# A helical minibinder against translationally-controlled tumor protein homolog

The starting design is an 82-residue minibinder that lays two helices against a eukaryotic translationally-controlled tumor protein homolog. All structures here are predictions, and every verdict on binding is computed from them rather than measured.

Target sequence: MIVFQDIITGDELFTDAFKYTIKDDFFYEVEGKIVTEDRGAGDVNIGGNPSAEGGDEDGGTDDSANKVSGCNIVLASKLSPTQFDKKSYQVYIKDYMKALKAKIAETRGQEAADNFVKKAQTSVKEILGNFKNYDFYLGESQNPDGQVALLDYREDGVTPYMLFFKDGIKEEKY

Starting design: GRQEELERLADLIDETQAKAARQRRFMANAERLIREAKEAGDREAARHYEEVLDFYQGRHAFYERMTGEAQARYREVAARPQ

Structure prediction before any mutation:
């Protein structure tokens, strides 16, 4: 089993239990499934869906308050939803990419860091161009220094997928 | 300031309306898949798509609520003396 951990926080982000590919040599693109699970003690909204907290889903006997629905990737690694507007995301991503560039330069040299910057510029522009489609997730620790993963859905309307910054991840074999 | 807050709220209204509309499209697609699964006698698939529909209904309700709250806040801020 391979665990994909945030290099800054050590949080598990996803595992090789999920189908994943590498997109643009910059992201892991990880495919998930919408599932419903029994609510664990202290669980919060998953997949950006707050209906369990404020929904008076009053159909009489339906006990949806004891169940949580969302992307199985998020549930498996206990990823924590977070919120951004476009301006706050631009601040976050600039700082995060600067931190990754510095780490790459230290560990793999300046040529690797320069190549990373080129890919980051293109990929961040794409994120901002699709900003309204994404939900955002931190690792379980909710450490703001870690990477913020992106959640979107395929055009079929039933298949979620997540994007993780590949250069912010270390693979751990177990 | 007031003007910056009004711009922020307008952007939030637009964003949450777009997200709600996207959930409505996904709900319609899930409803179609439920019907197709039932016609095929595939009870397991129908049950799964019903869970997906329920998930998107929750997201739709959430974004509709956020839009309403942002609109109410916008009206409140716009009514302030300059």
């Amino acid at each position: 089993m391979i665990v994909f951990q945030d290099i800054i926080t050590g949080d598990e982000l996803f595992t090789d239990a999920f189908k994943y590919t590498i997109k643009d040599d910059f992201f892991y693109e990880v495919e998930g499934k919408i599932v419903t699970e029994d609510r664990g003690a202290g669980d919060v909204n998953i997949g950006g869906n707050p209906s369990a907290e404020g929904g008076d889903e009053d159909g009489g006997t339906d006990d949806s308050a004891n169940k949580v629905s969302g992307c199985n990737i998020v549930l498996a690694s206990k990823l924590s939803p977070t919120q951004f507007d476009k301006k706050s995301y631009q601040v976050y991503i600039k700082d995060y990419m600067k931190a990754l560039k510095a780490k790459i330069a230290e560990t793999r040299g300046q040529e690797a860091a320069d190549n990373f910057v080129k890919k980051a510029q293109t990929s961040v522009k794409e994120i901002l161009g699709n900003f309204k489609n994404y939900d955002f997730y931190l690792g379980e620790s909710q450490n703001p220094d870690g990477q913020v993963a992106l959640l979107d859905y395929r055009e079929d309307g039933v298949t979620p997928y997540m994007l993780f910054f590949k250069d912010g991840i270390k693979e751990e074999k177990y | 300031g007031r003007q910056e807050e009004l711009e922020r709220l307008a952007d939030l209204i637009d964003e949450t309306q777009a997200k709600a509309a996207r959930q409505r499209r996904f709900m319609a697609n899930a409803e179609r898949l439920i019907r197709e699964a039932k016609e095929a006698g595939d009870r397991e698939a129908a049950r799964h798509y019903e869970e997906v529909l329920d998930f998107y209904q929750g997201r739709h309700a959430f974004y509709e609520r956020m839009t309403g709250e942002a609109q109410a806040r916008y009206r409140e801020v716009a009514a302030r003396p300059q």

On helix 1, Lys19 and Arg22 form salt bridges with target Asp135 and Asp152, respectively, and Phe26 rests on target Tyr153 and Gly157. On helix 2, Val52 and Phe55 cover target Ile34, while Arg59 and Tyr63 reach target Asp135.

Target residues are always labelled as such, and all others belong to the binder. Each design is compared with its parent, the best design up to that point.

## The target's Asp156 loop and Ile34 strand

Looking at Asn29Tyr with Phe62Asn, the predicted binding verdict is unfavorable. In the parent, Asn29 hydrogen-bonds to the backbone of target Asp156, and Phe62 lies against target Pro50. The mutant cannot be placed reliably on the target, so its contacts offer no explanation, and neither mutation can be blamed alone.

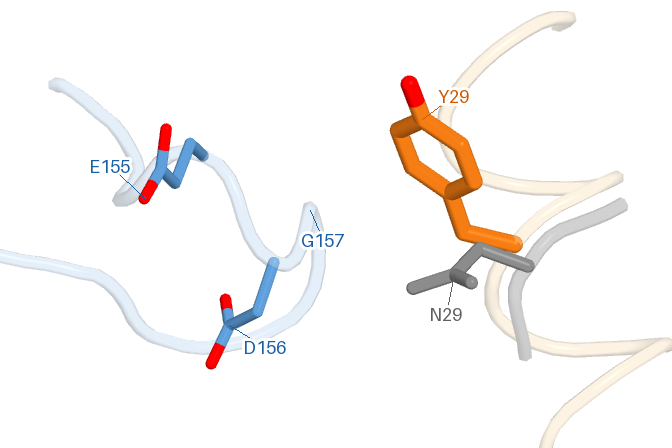
Asn29Tyr, with the old side chain in gray, the new one in orange, and target Glu155, Asp156 and Gly157 in blue. Only one of the repeated predictions is pictured each time, with dashes for its possible hydrogen bonds; only those that persist from model to model count as bonds in the text.

After Phe55Val, the predicted affinity for the target is lower. The parent's Phe55 spans target Ile34, Asn49, Ser69, Gly70 and Tyr153, and its backbone hydrogen-bonds to target Asn49. The valine design has no trustworthy bound arrangement, but a small branched side chain probably cannot cover the surface that a ring does.

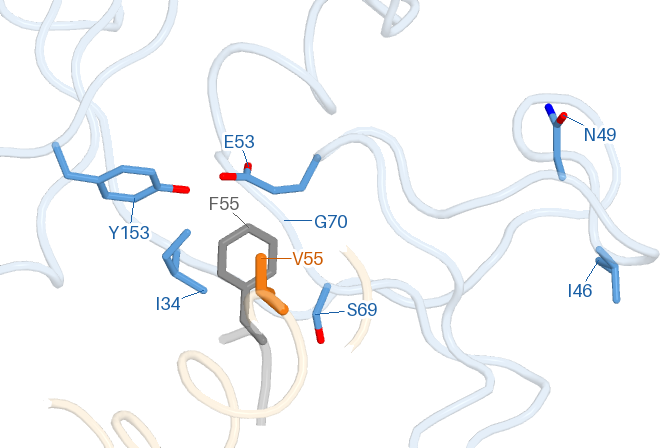
Phe55Val among target Ile34, Asn49, Ser69, Gly70 and Tyr153.

For Asn29His with Phe55Gln, the modelled consequence for complex formation is a large loss. The mutations replace both the partner of the target Asp156 backbone and the ring over target Ile34, and the resulting placement is uncertain. A flexible, polar glutamine plausibly stands in poorly for that ring, though His29 may share the cost. The starting design remains the parent.

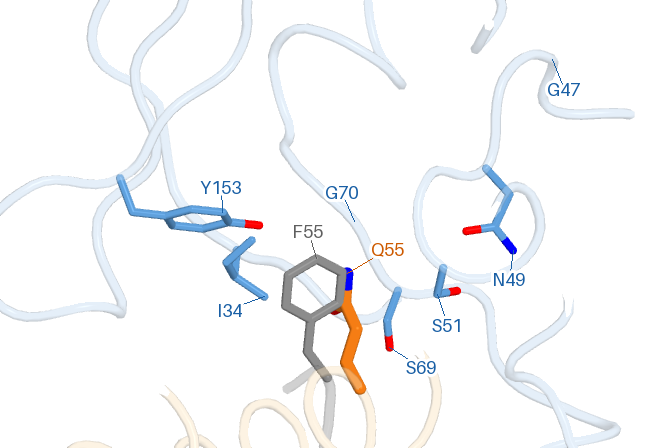
Phe55Gln beside target Ile34, Asn49, Ser69, Gly70 and Tyr153.

## Around target Asp135

Looking at Gln23Tyr, the computed binding verdict is strongly favorable. Gln23, on helix 1, has no lasting contact with the target, whereas tyrosine packs against target Asp135 and Tyr153 and hydrogen-bonds to both. Its ring seems to fill unused space while its hydroxyl satisfies polar neighbors. Nearby, Lys19 trades its salt bridge for a hydrogen bond to target Gln83, and Phe55 and Arg59 lose contact with target Tyr153. This design becomes the parent.

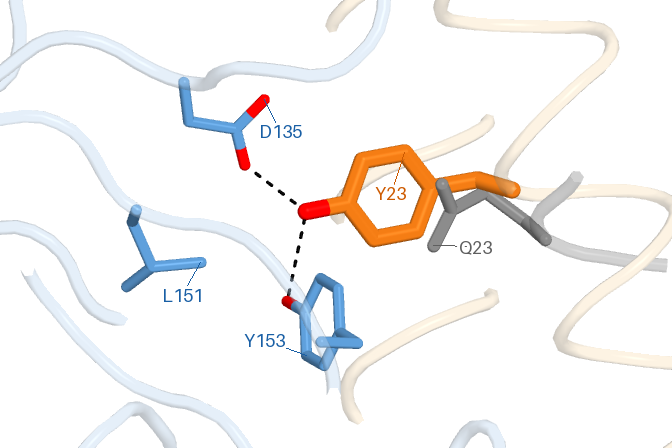
Gln23Tyr with target Asp135, Leu151 and Tyr153.

After Lys19Glu, the expected affinity is far lower. Lys19 hydrogen-bonds to target Gln83 and the backbone of target Tyr134. Glutamate gives up those bonds and puts a negative charge near target Asp135, so repulsion is a likely contributor. Farther along the helix, Phe26 comes away from target Gly157.

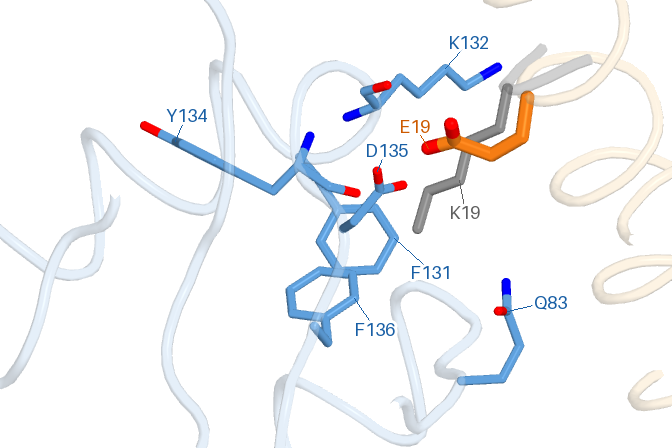
Lys19Glu near target Gln83, Tyr134 and Asp135.

Lys19Leu brings a large loss in predicted complex formation. Leucine makes none of the lysine's hydrogen bonds and only grazes target Lys132, Tyr134 and Asp135. Since it is uncharged, repulsion cannot be the whole story at this position. A bulky hydrophobic group may be ill suited to such polar surroundings.

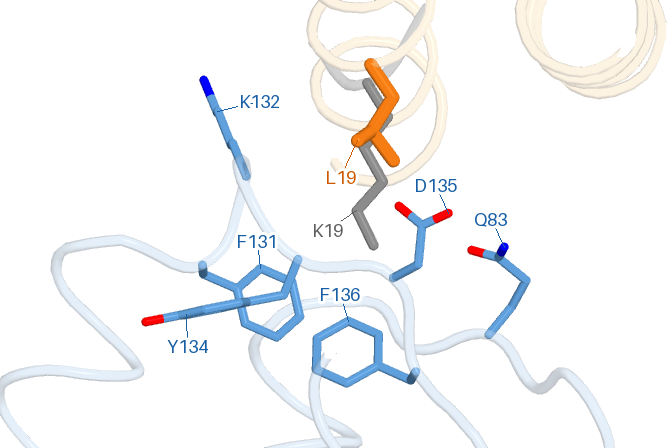
Lys19Leu near target Gln83, Lys132, Tyr134 and Asp135.

For Lys19Glu with Arg22Val, the predicted verdict on binding is strongly unfavorable. Glu19 again sits close to target Asp135. Valine at 22 gives up the arginine's salt bridge to target Asp152 and its contacts with target Asn133, and merely brushes target Lys132. Lys19Glu is very costly alone, so the valine's share is unknown. The Gln23Tyr design stays the parent.

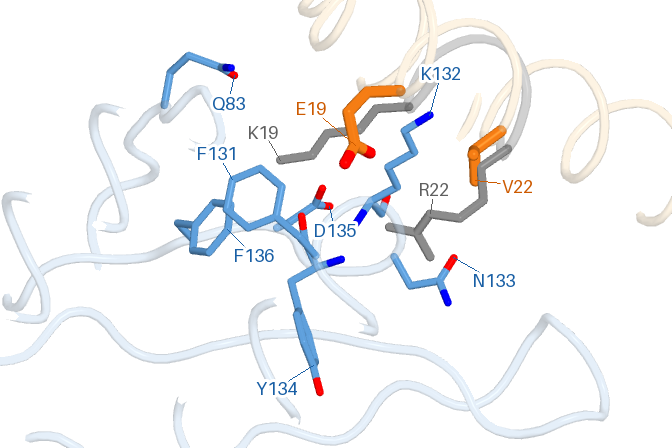
Lys19Glu and Arg22Val facing target Lys132, Asn133, Tyr134 and Asp135.

## Target Phe131 and the Val35 strand

After Glu15Phe and Glu51Trp, the modelled affinity is about the same. Phe15 lies against target Phe131 and Lys132, as the glutamate does. On helix 2, Trp51 still touches target Thr36 but lacks the hydrogen bonds that Glu51 makes to it. Salt bridges appear from Arg8 to target Asp85 and from Lys19 to target Asp135, while other hydrogen bonds go. Gains and losses may cancel, and the pair is not kept.

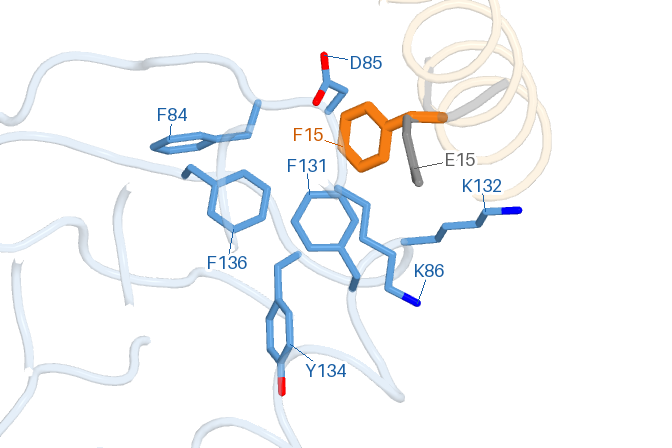
Glu15Phe beside target Asp85, Lys86, Phe131 and Lys132.

For Glu15Ile with Glu51Ile, the computed consequence for complex formation is a gain. Ile15 keeps the contacts with target Phe131 and Lys132 and extends to target Asp85 and Lys86. Ile51 leaves target Thr36 and settles against target Ile34 and Val35. Compact hydrophobic side chains may fit these sites better than acids or large rings, although neither mutation is tested alone. Both pass into the new parent.

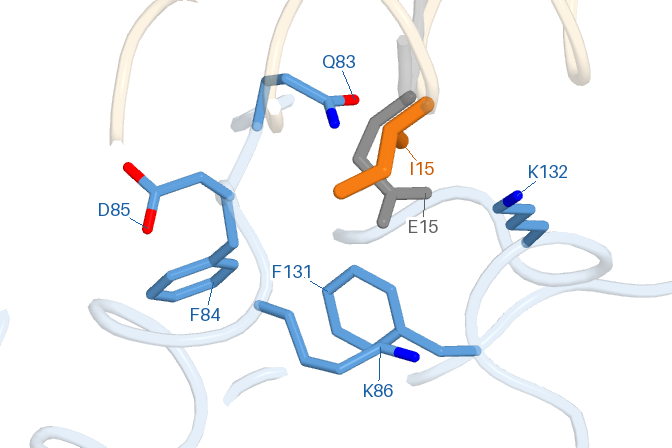
Glu15Ile beside target Asp85, Lys86, Phe131 and Lys132.

## The target's Val158 loop and the interface rim

Looking at Asp11Ala with Phe26Val, the predicted binding verdict is strongly unfavorable. Alanine removes a negative charge near target Asp85, but also a hydrogen bond to the backbone of target Lys86. Where Phe26 covers target Tyr153 and Gly157, valine hardly reaches target Gly157 and Val158. Ile15 also loses its hold on target Asp85 and Lys86. Lost ring packing is a plausible cause, but either mutation could matter.

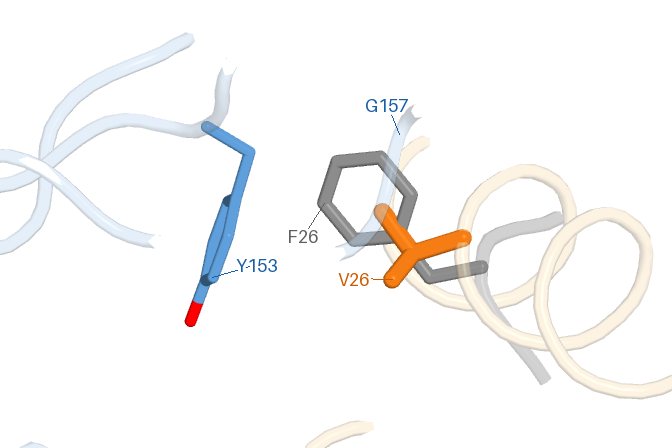
Phe26Val opposite target Tyr153 and Gly157.

After Asp54Glu, the expected affinity is essentially unchanged. Asp54 hydrogen-bonds to the backbone of target Ala52, while the longer glutamate finds no regular partner. That bond apparently contributes little, and the parent stands.

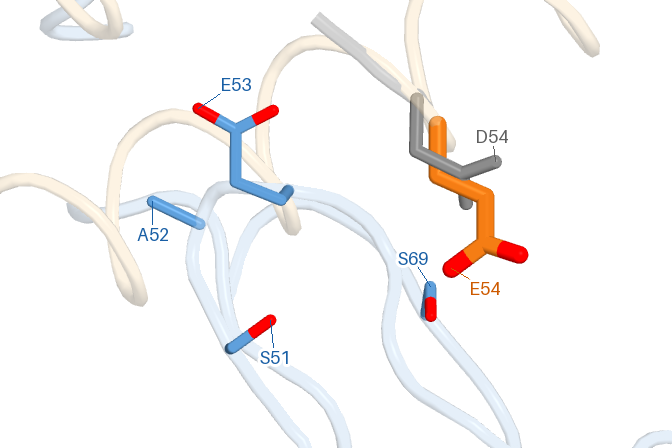
Asp54Glu near target Ser51, Ala52, Glu53 and Ser69.

Glu7Leu with Leu33Arg makes no real difference to predicted complex formation. Position 7 does not engage the target with either side chain. Leu33 only skims target Asp156 and Val158, whereas arginine lies along target Asp156 and hydrogen-bonds to its backbone. The cost of ordering a long side chain may offset that bond. Neither mutation is retained.

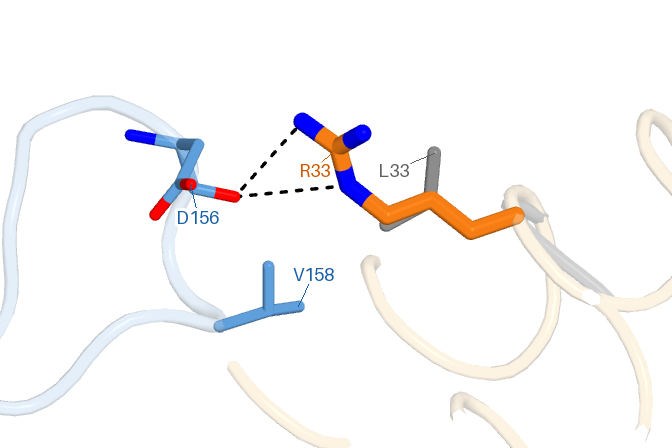
Leu33Arg next to target Asp156 and Val158.

For Arg8Ile with Tyr49Ile, the computed binding verdict is neutral. Ile8 sits more closely against target Asp85 than the arginine does, while Ile49 gives up most of the tyrosine's contact with target Val158. The changes may balance, or both may be minor, and the parent is unchanged.

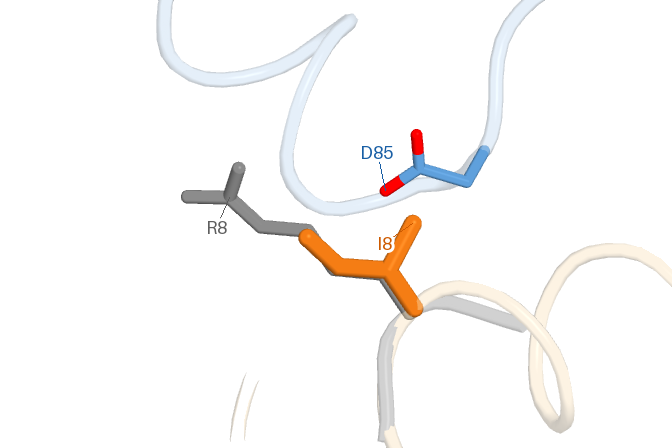
Arg8Ile next to target Asp85.

After Asp14Thr and Val52Ala, the predicted affinity is far lower. Threonine cannot make the salt bridge that joins Asp14 to target Lys132. Val52 packs against target Ile34 and Val158, while alanine scarcely reaches the former. The design thus loses a charge pair and a hydrophobic contact together, and their costs cannot be separated.

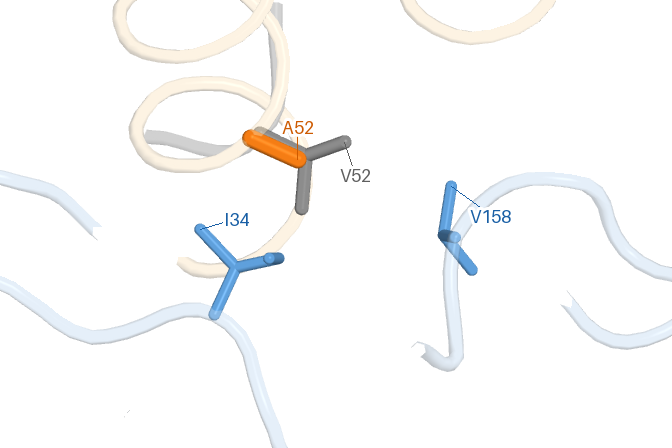
Val52Ala with target Ile34 and Val158.

## Target Asn133 and the Gln83 loop

For Arg22Tyr with Tyr63Asn, the modelled consequence for complex formation is no appreciable difference. Tyr22 stays against target Asn133, though without hydrogen-bonding to it, and replaces the salt bridge to target Asp152 with a hydrogen bond. Asn63 loses the tyrosine's contacts with target Asp135, which gains a salt bridge from Lys19. These replacements may compensate for what is lost. The pair is not carried forward.

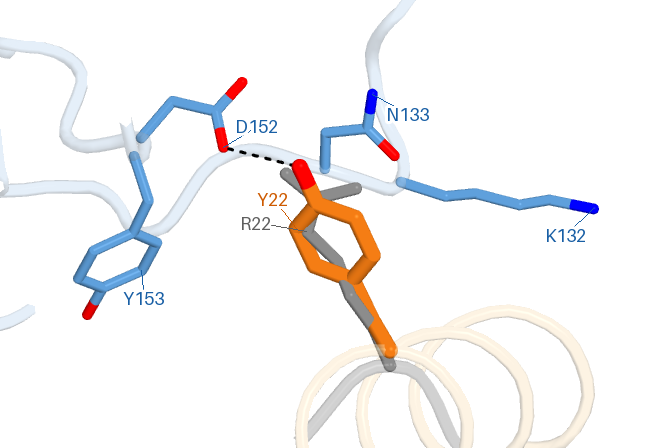
Arg22Tyr among target Lys132, Asn133, Asp152 and Tyr153.

Looking at Leu12Phe with Met66Leu, the predicted binding verdict is favorable. Leu12 only brushes target Gln83, Phe84 and Asp85, whereas phenylalanine packs along that stretch. Leu66 touches target Gln83 as methionine does, and Phe62 now joins it there. Fuller coverage of this loop is a reasonable explanation, though the credit belongs to the pair. This design becomes the parent.

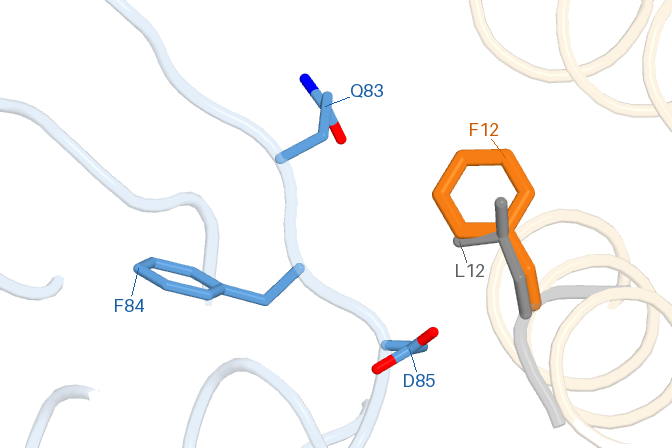
Leu12Phe along target Gln83, Phe84 and Asp85.

## From target Tyr134 across to Ile34

After Lys19Ala, the computed affinity is about the same. In this parent, Lys19 rests on target Lys132 and hydrogen-bonds to the backbone of target Tyr134, while alanine makes no persistent contact. The earlier losses with glutamate and leucine may therefore reflect what those residues introduce more than the absence of lysine. The parent also differs now, and its lysine already lacks the bond to target Gln83. Lys19 is kept.

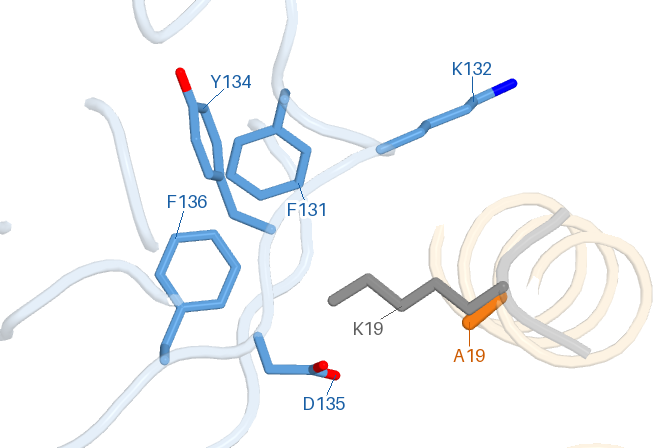
Lys19Ala near target Lys132, Tyr134 and Asp135.

Arg22Lys with Phe55Tyr leaves predicted complex formation much as it is. Lys22 hydrogen-bonds to the backbone of target Asn133 but lacks the salt bridge to target Asp152. Tyr55 preserves the packing on target Ile34, Ser69 and Gly70 and adds contact with target Asn49, including a backbone hydrogen bond. This fits the idea that position 55 needs a ring, with or without a hydroxyl. Neither mutation is adopted.

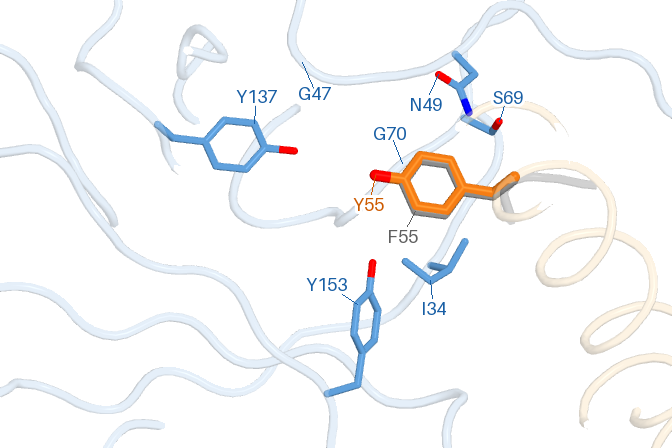
Phe55Tyr among target Ile34, Asn49, Ser69 and Gly70.

## The whole interface

The best design combines Leu12Phe, Glu15Ile, Gln23Tyr, Glu51Ile and Met66Leu, and is predicted to bind far better than the start, with a confidently modelled interface.

Best design: GRQEELERLADFIDITQAKAARYRRFMANAERLIREAKEAGDREAARHYEIVLDFYQGRHAFYERLTGEAQARYREVAARPQ

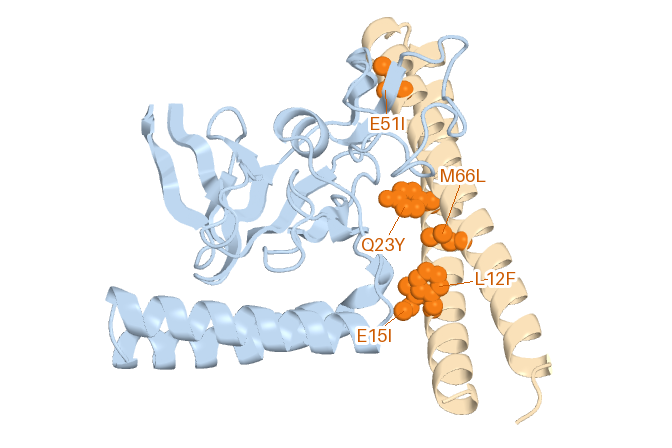
The final complex, with the target in pale blue, the binder in pale orange and the side chains that differ from the start as orange spheres.

The predictions favor aromatic side chains in the middle of the interface. The clearest case is Tyr23, which combines packing and hydrogen bonding at target Asp135 and Tyr153. Position 55 appears to need phenylalanine or tyrosine over target Ile34, Ser69 and Gly70. Around this center, the predictions favor fitted hydrophobic groups, supported as pairs: Ile15 with Ile51, at target Phe131 and Val35, and Phe12 with Leu66, along the target's Gln83 loop. Large rings at 15 and 51 together bring no advantage.

The predictions also favor retaining Phe26 and Val52 by the target's Val158 loop, along with Asp11 and Asp14, since paired replacements there cause large losses. Position 22 appears to accept arginine, lysine or tyrosine, each of which stays in touch with target Asn133. The mutations tried at 7, 8, 33, 49, 54 and 63 leave predicted binding about level.

The changes to avoid are glutamate or leucine at 19, where lysine serves and alanine is tolerated in the best design, and loss of the ring at 55. Both designs that replace Asn29 also fare worse, though each carries another mutation, so keeping its bond to the target Asp156 backbone is the cautious choice.